Editing a nanobody against the putative acetyltransferase YjaB

The starting design was a nanobody that met the putative N-acetyltransferase YjaB mainly through CDR3. Nothing was measured: all structures and outcomes here are computed predictions.

Target: MPHQNQITSLVPSDYLQALELWESSVRATHSFLTEQEIQSLKPLVHSECLLKIPLFCMRDETGGVIGFIGVDIPKIEALFIDPAWRGKGIGRKLLEYAINELQAELVDVNEQNEQALSFYQHMGFEIAHRSEVDGFGKPYPLLHLKLPG

Starting nanobody: QVKLEESGGGLVQAGGSLRLSCAASERLSSNSYTAWFRQAPGAEREFVAVISWADGKAYYADSVKGRFTISRDNAKVTVYLQMNNLKREDTAVYFCAVIVKNGGSFSFFFRFYWGQGTQVTVSS

A model of the two together, with the target as the first chain:
Amino acid sequence: MPHQNQITSLVPSDYLQALELWESSVRATHSFLTEQEIQSLKPLVHSECLLKIPLFCMRDETGGVIGFIGVDIPKIEALFIDPAWRGKGIGRKLLEYAINELQAELVDVNEQNEQALSFYQHMGFEIAHRSEVDGFGKPYPLLHLKLPG
Amino acid sequence: QVKLEESGGGLVQAGGSLRLSCAASERLSSNSYTAWFRQAPGAEREFVAVISWADGKAYYADSVKGRFTISRDNAKVTVYLQMNNLKREDTAVYFCAVIVKNGGSFSFFFRFYWGQGTQVTVSS
């Protein structure tokens, strides 16, 4: 109970744990990624997410990170939950913090990621725009979600 | 499909230098990165360095920081890896990869386009 109201900054001493949390979350939710691809993304997540984006987290009783959200206002850039804490409302609490305290309004979701799309729509985000292709013209549509204002 | 051509590998004595090149067959968008990875025999592929096409910022694995420099030439759509003060543990096949961030975020989806690799062998 005490930790559901204690969202704090994710700081450099947390980065190793946050990276491991990202890895576990992605392994659990992204079955299309090979293990080699996941391992190859770890340095990029460190260099381009953990080091660059303002991050906020929830912790368990031991102080261990159980979920984190990255927001570059007004856009949510990352949201990851430890699989062991799935279904306990951690994602909802982190997202509510981003919306209410950080004024987050926007998030992008790959159209094929139905779980993430469902989560954001349940939280009130709506599809504002659809991009049909990735940066190389491949058909990996992106949904640009926005909270109604 | 993007094709990547690595070059510049070879045999070098410890303490020496090599410069690897990775030329892309197509223009790259600002939401892409070019990275170098390496794989020694019997080992897993590991990250070496990455550069953003949006702003040119670079990041390095701790094992190469201070010795390797990644850079880009926008006109040639080419990324370079300058490797100085080479050590025996740097011996590996070096792969370049273009990584496209699908979705404009780190939420869930990246596409990888891999080169064929170039051998770097550091002798004593």

Numbering runs sequentially along each chain, not by an antibody scheme. The binder's F106, F108, F109, F110 and F112 lay against a largely nonpolar target surface including H30, F32, L41, I53 and F80. Binder Y33, V50 and Y59 faced the target helix bearing L44, S47 and E48, while V2, L28, V100 and Y113 gathered around the target's loop residue F136.

The first variant, G103A/F112D, was predicted to lose strength against the start. Binder F112 had rested on target E37 and L41, and an aspartate would put negative charge beside a glutamate and a leucine. The variant could not be placed reliably, however, and restricting the flexible G103 may also have mattered.

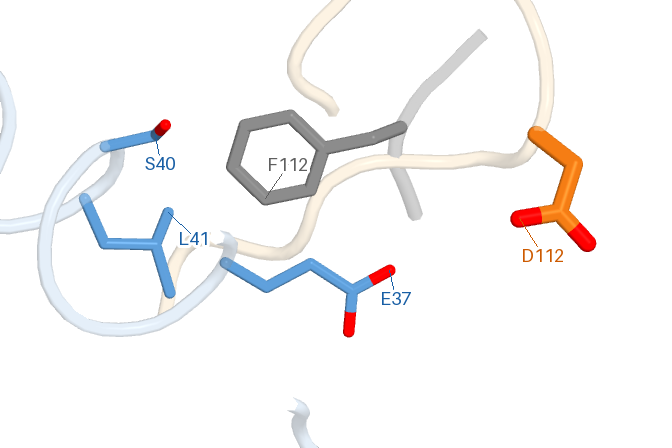
F112D, laid onto the earlier pose near target E37, S40 and L41, with the old side chain gray, the new one orange and target residues blue. These views use one predicted model apiece and draw its polar contacts as dashes; the description keeps to bonds found in a majority of the models.

For S29P/N102F, computed binding was essentially unchanged. The proline reached target G135 and F136, where serine had no steady contact, and the phenylalanine settled against D134 and Y140. Losses elsewhere, including binder F106's backbone hydrogen bond to target E77, may have offset this.

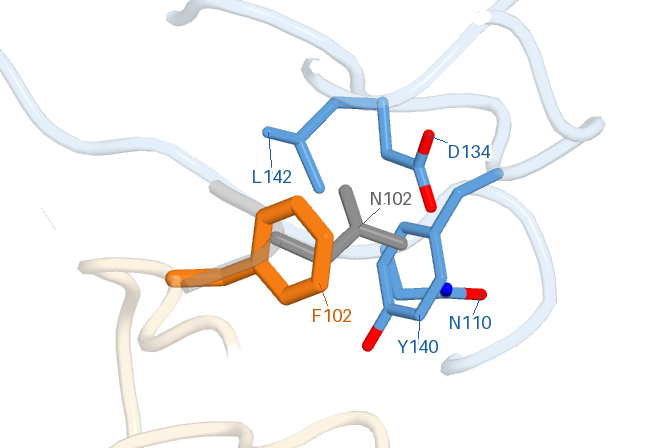
N102F near target N110, D134, Y140 and L142.

S29G/F109T left the modelled binder about as sticky as before. Position 29 stayed free of steady contact. Threonine gave up the ring's packing against target F32 and N110 but made a backbone hydrogen bond to Y140, apparently an even trade.

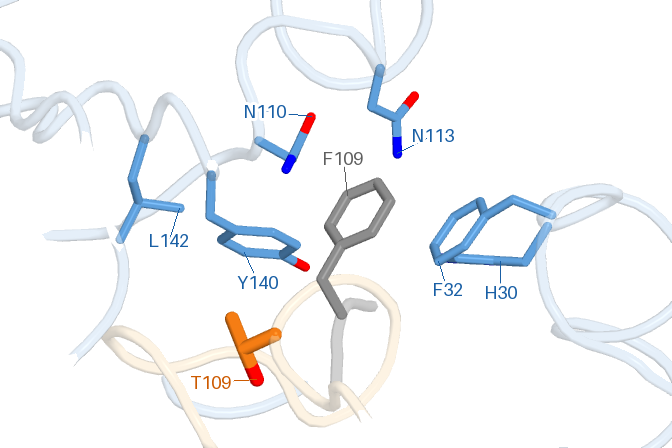
F109T near target H30, F32, N110 and Y140.

S107M/Y113R also kept about the same predicted strength. Methionine leaned on target E77 and A78, which serine had only grazed, while arginine held F136 but let go of K138, a like charge. The start remained the working design.

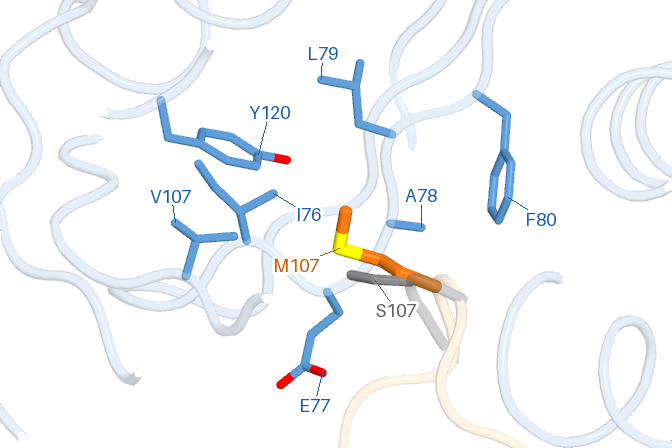
S107M near target E77, A78, L79 and F80.

With S29P/N102L, computed binding increased, and both edits were carried forward. Proline again met target G135 and F136, and leucine lay against D134 and Y140, which asparagine had hardly engaged. Binder F106 also gained a backbone hydrogen bond to target W22. This variant differed from S29P/N102F only at 102, so leucine was preferred there, perhaps because it fitted without disturbing the rest of CDR3.

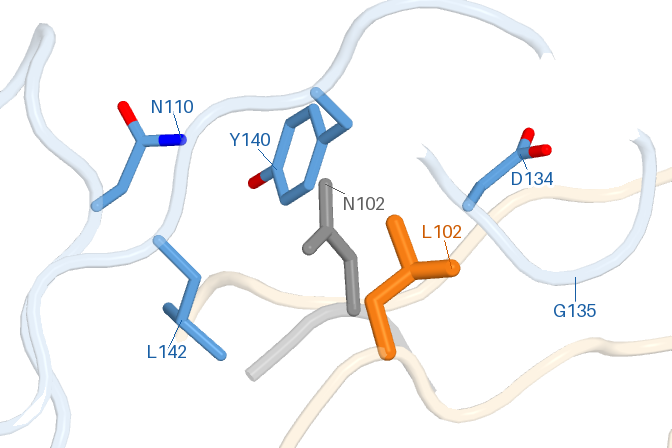
N102L near target N110, D134, Y140 and L142.

S105Y made the binder less sticky in the prediction. The serine had brushed target E77, but tyrosine found no steady partner. Binder F106 lost its bond to target W22 and F108 left H30, suggesting that the ring unsettled the loop.

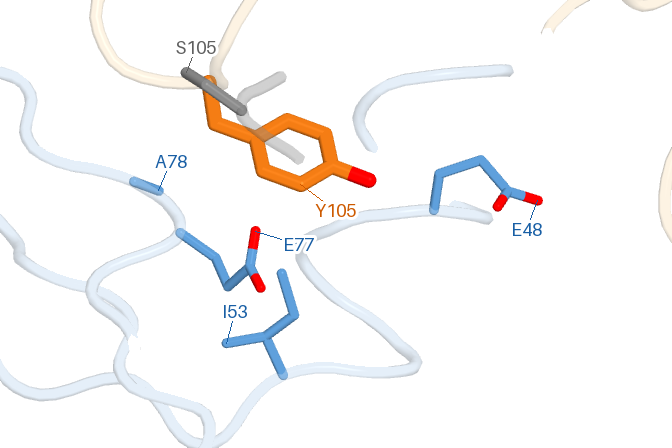
S105Y near target E48, I53, E77 and A78.

L28F/G104L was predicted to weaken the interaction. Phenylalanine only skimmed target F136, where leucine had fitted snugly, and L104 was no closer to engaging E77 and D108 than glycine had been. Poorer packing at 28 or a stiffer CDR3 could explain the loss.

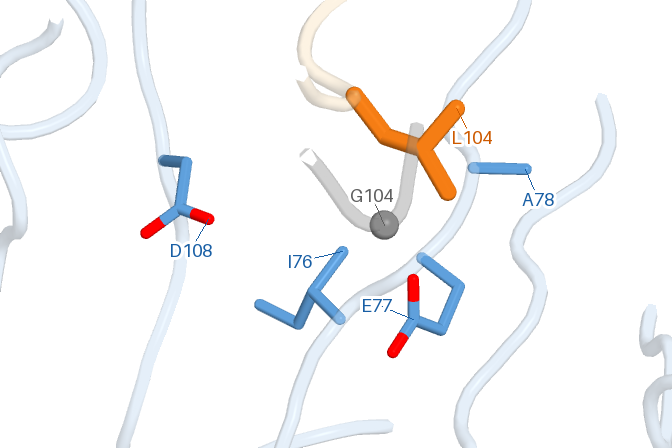
G104L near target I76, E77, A78 and D108, with the old binder laid onto the new pose.

V50Y increased computed binding and joined the working design. This CDR2 valine had by now only marginal contact with target L44. Tyrosine lay against that leucine and hydrogen-bonded to S47 and E48. A ring tipped with a hydroxyl seems well matched to a helix face with nonpolar and polar groups side by side.

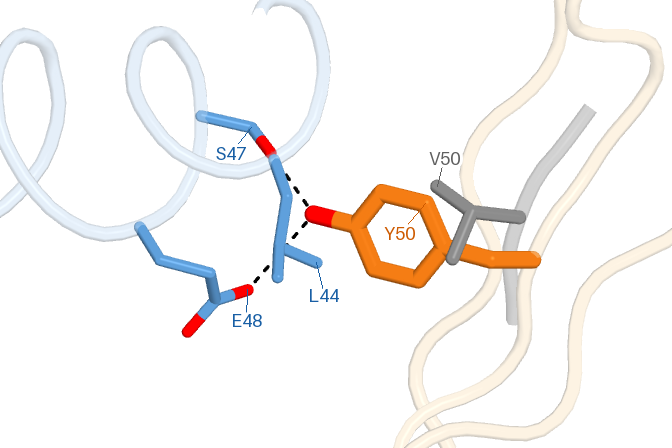
V50Y near target L44, S47 and E48.

R27K left the modelled binder no more or less sticky. Both side chains in this CDR1 position were positive and only grazed target F136, so there was probably little at stake.

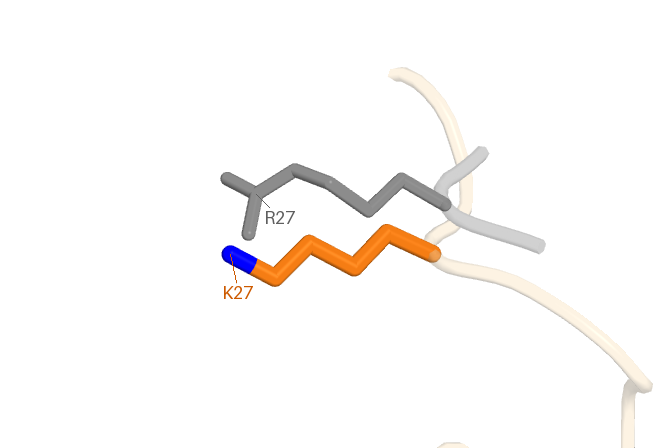
R27K, with no target residue close enough to draw.

Y50V/F109D lost a great deal of predicted strength. Valine surrendered the hydrogen bonds to target S47 and E48, while aspartate left H30 and F32 for Y140. The binder's framework residues R45 and W114 also lost their bonds to target Q36 and E37. A charge on this aromatic patch plausibly compounded the loss of tyrosine, though the edits were not separated here.

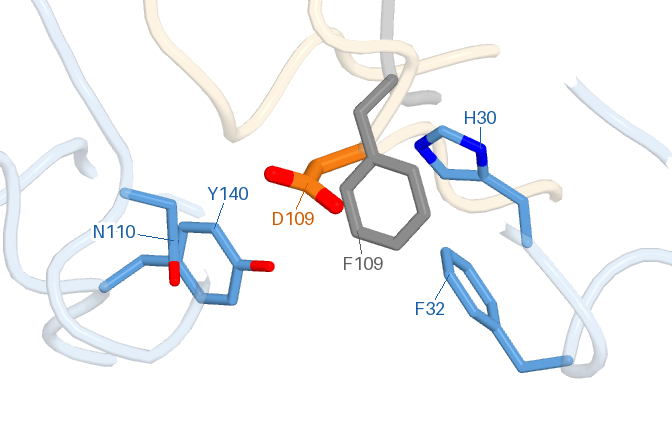
F109D near target H30, F32, N110 and Y140.

For V100M/S105P, computed binding decreased. Methionine spread from target F136 onto D134 and G135. Binder S105 was now modelled with backbone hydrogen bonds to target L79 and D108 and another bond to Y120; proline added nonpolar contacts but kept only the bond to L79. Lacking both an amide hydrogen and a hydroxyl, it may have cost more than the packing returned, although methionine could share the blame.

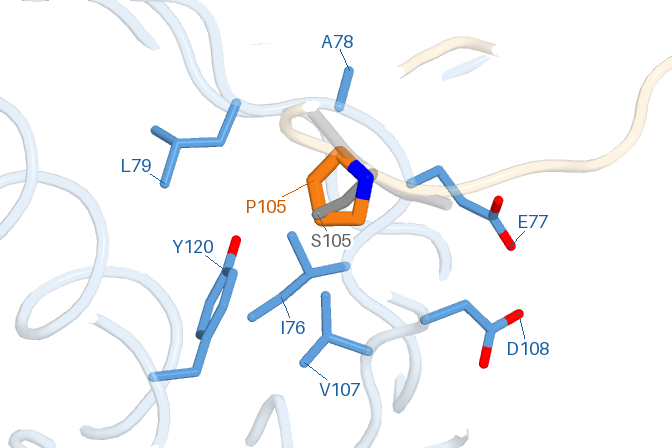
S105P near target L79, V107, D108 and Y120.

S107A/F112Y made the modelled binder much less sticky. Alanine, like serine, touched the target only lightly. Tyrosine kept target L33, E37 and L41 and bonded to the E37 backbone, but lost S40. Binder R45 came away from target Q36, and Y50 lost its bond to E48. The added hydroxyl may have shifted the binder, but the local contacts hardly explain so large a drop.

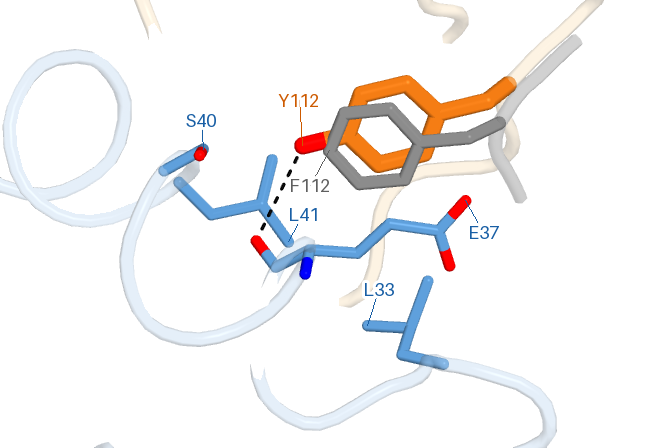
F112Y near target L33, E37, S40 and L41.

V100Q/F112L was predicted to strengthen the interaction, and both edits were kept. Glutamine stayed on target F136, as valine had, and leucine retained E37 and L41 while releasing L33 and S40. Binder I99 reached target L41, and the backbones of G103 and F108 bonded to target Y140 and W22, respectively. A smaller nonpolar residue at 112 may have let CDR3 seat better, but neither edit was tested alone.

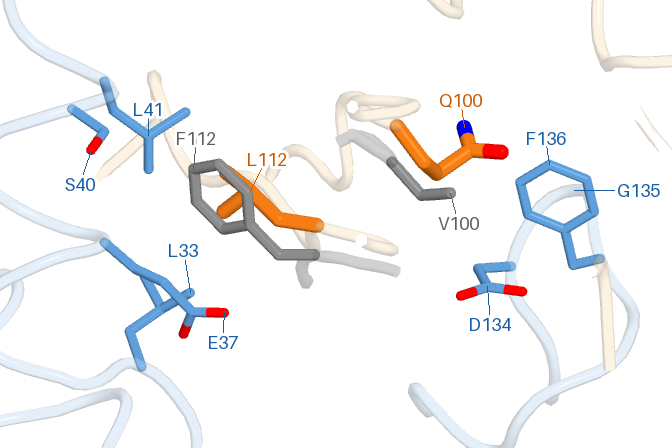
F112L and V100Q near target E37, L41, D134 and F136.

Y50V, made on this new working design, decreased computed binding. Valine barely reached target L44 and S47, and the hydrogen bonds to S47 and E48 vanished. A salt bridge from binder D55 to target K52 appeared but evidently did not compensate. This single reversal supported the tyrosine's value.

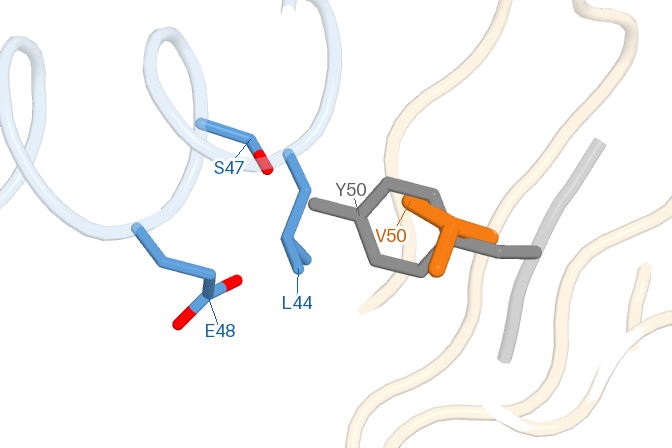
Y50V near target L44, S47 and E48.

Y59L/R111F left the binder less sticky in the prediction. Leucine largely lost the tyrosine's contact with target S47. Binder R111 had formed a salt bridge with target D134 and a hydrogen bond to the P139 backbone, despite lying near the positive K138. Phenylalanine touched F32, K138 and Y140 but could make neither polar link. Either loss may have been responsible.

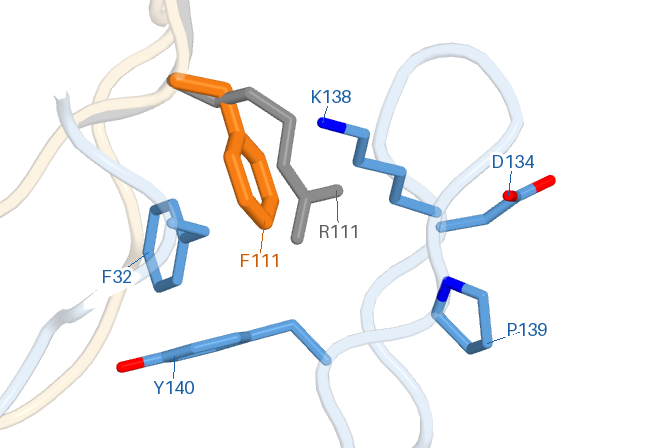
R111F near target F32, D134, K138, P139 and Y140.

The best design overall carried S29P/V50Y/V100Q/N102L/F112L. It was predicted to bind far better than the start, with a confidently modelled interface.

Final nanobody: QVKLEESGGGLVQAGGSLRLSCAASERLPSNSYTAWFRQAPGAEREFVAYISWADGKAYYADSVKGRFTISRDNAKVTVYLQMNNLKREDTAVYFCAVIQKLGGSFSFFFRLYWGQGTQVTVSS

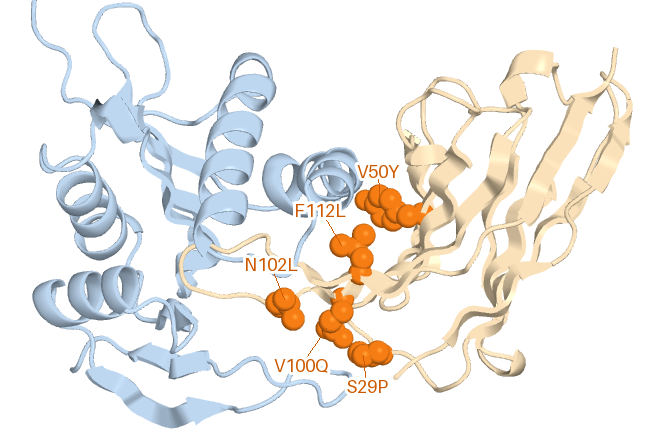
The final complex, with the target pale blue, the binder pale orange and side chains that differ from the start as orange spheres.

For this target, the predictions favor a nonpolar CDR3 core with well-placed polar contacts around it. Binder F106, F108, F109 and F110 covered the surface around target W22, H30, V45 and F80, though only 109 was varied. The clearest preference was tyrosine at binder 50, spanning target L44, S47 and E48. Leucine was favored over phenylalanine at 102, beside target Y140. With less certainty, because they arrived in pairs, the predictions favor leucine at 112 against target L41, and P29 and Q100 around target F136.

They also favor keeping the binder's L28, Y59, the glycines at 103 and 104, a small hydrogen-bonding residue at 105, and R111 facing target D134. The changes to avoid are tyrosine at 105 and valine at 50 and, on the evidence of paired edits, aspartate at 109 or 112, tyrosine at 112 and proline at 105.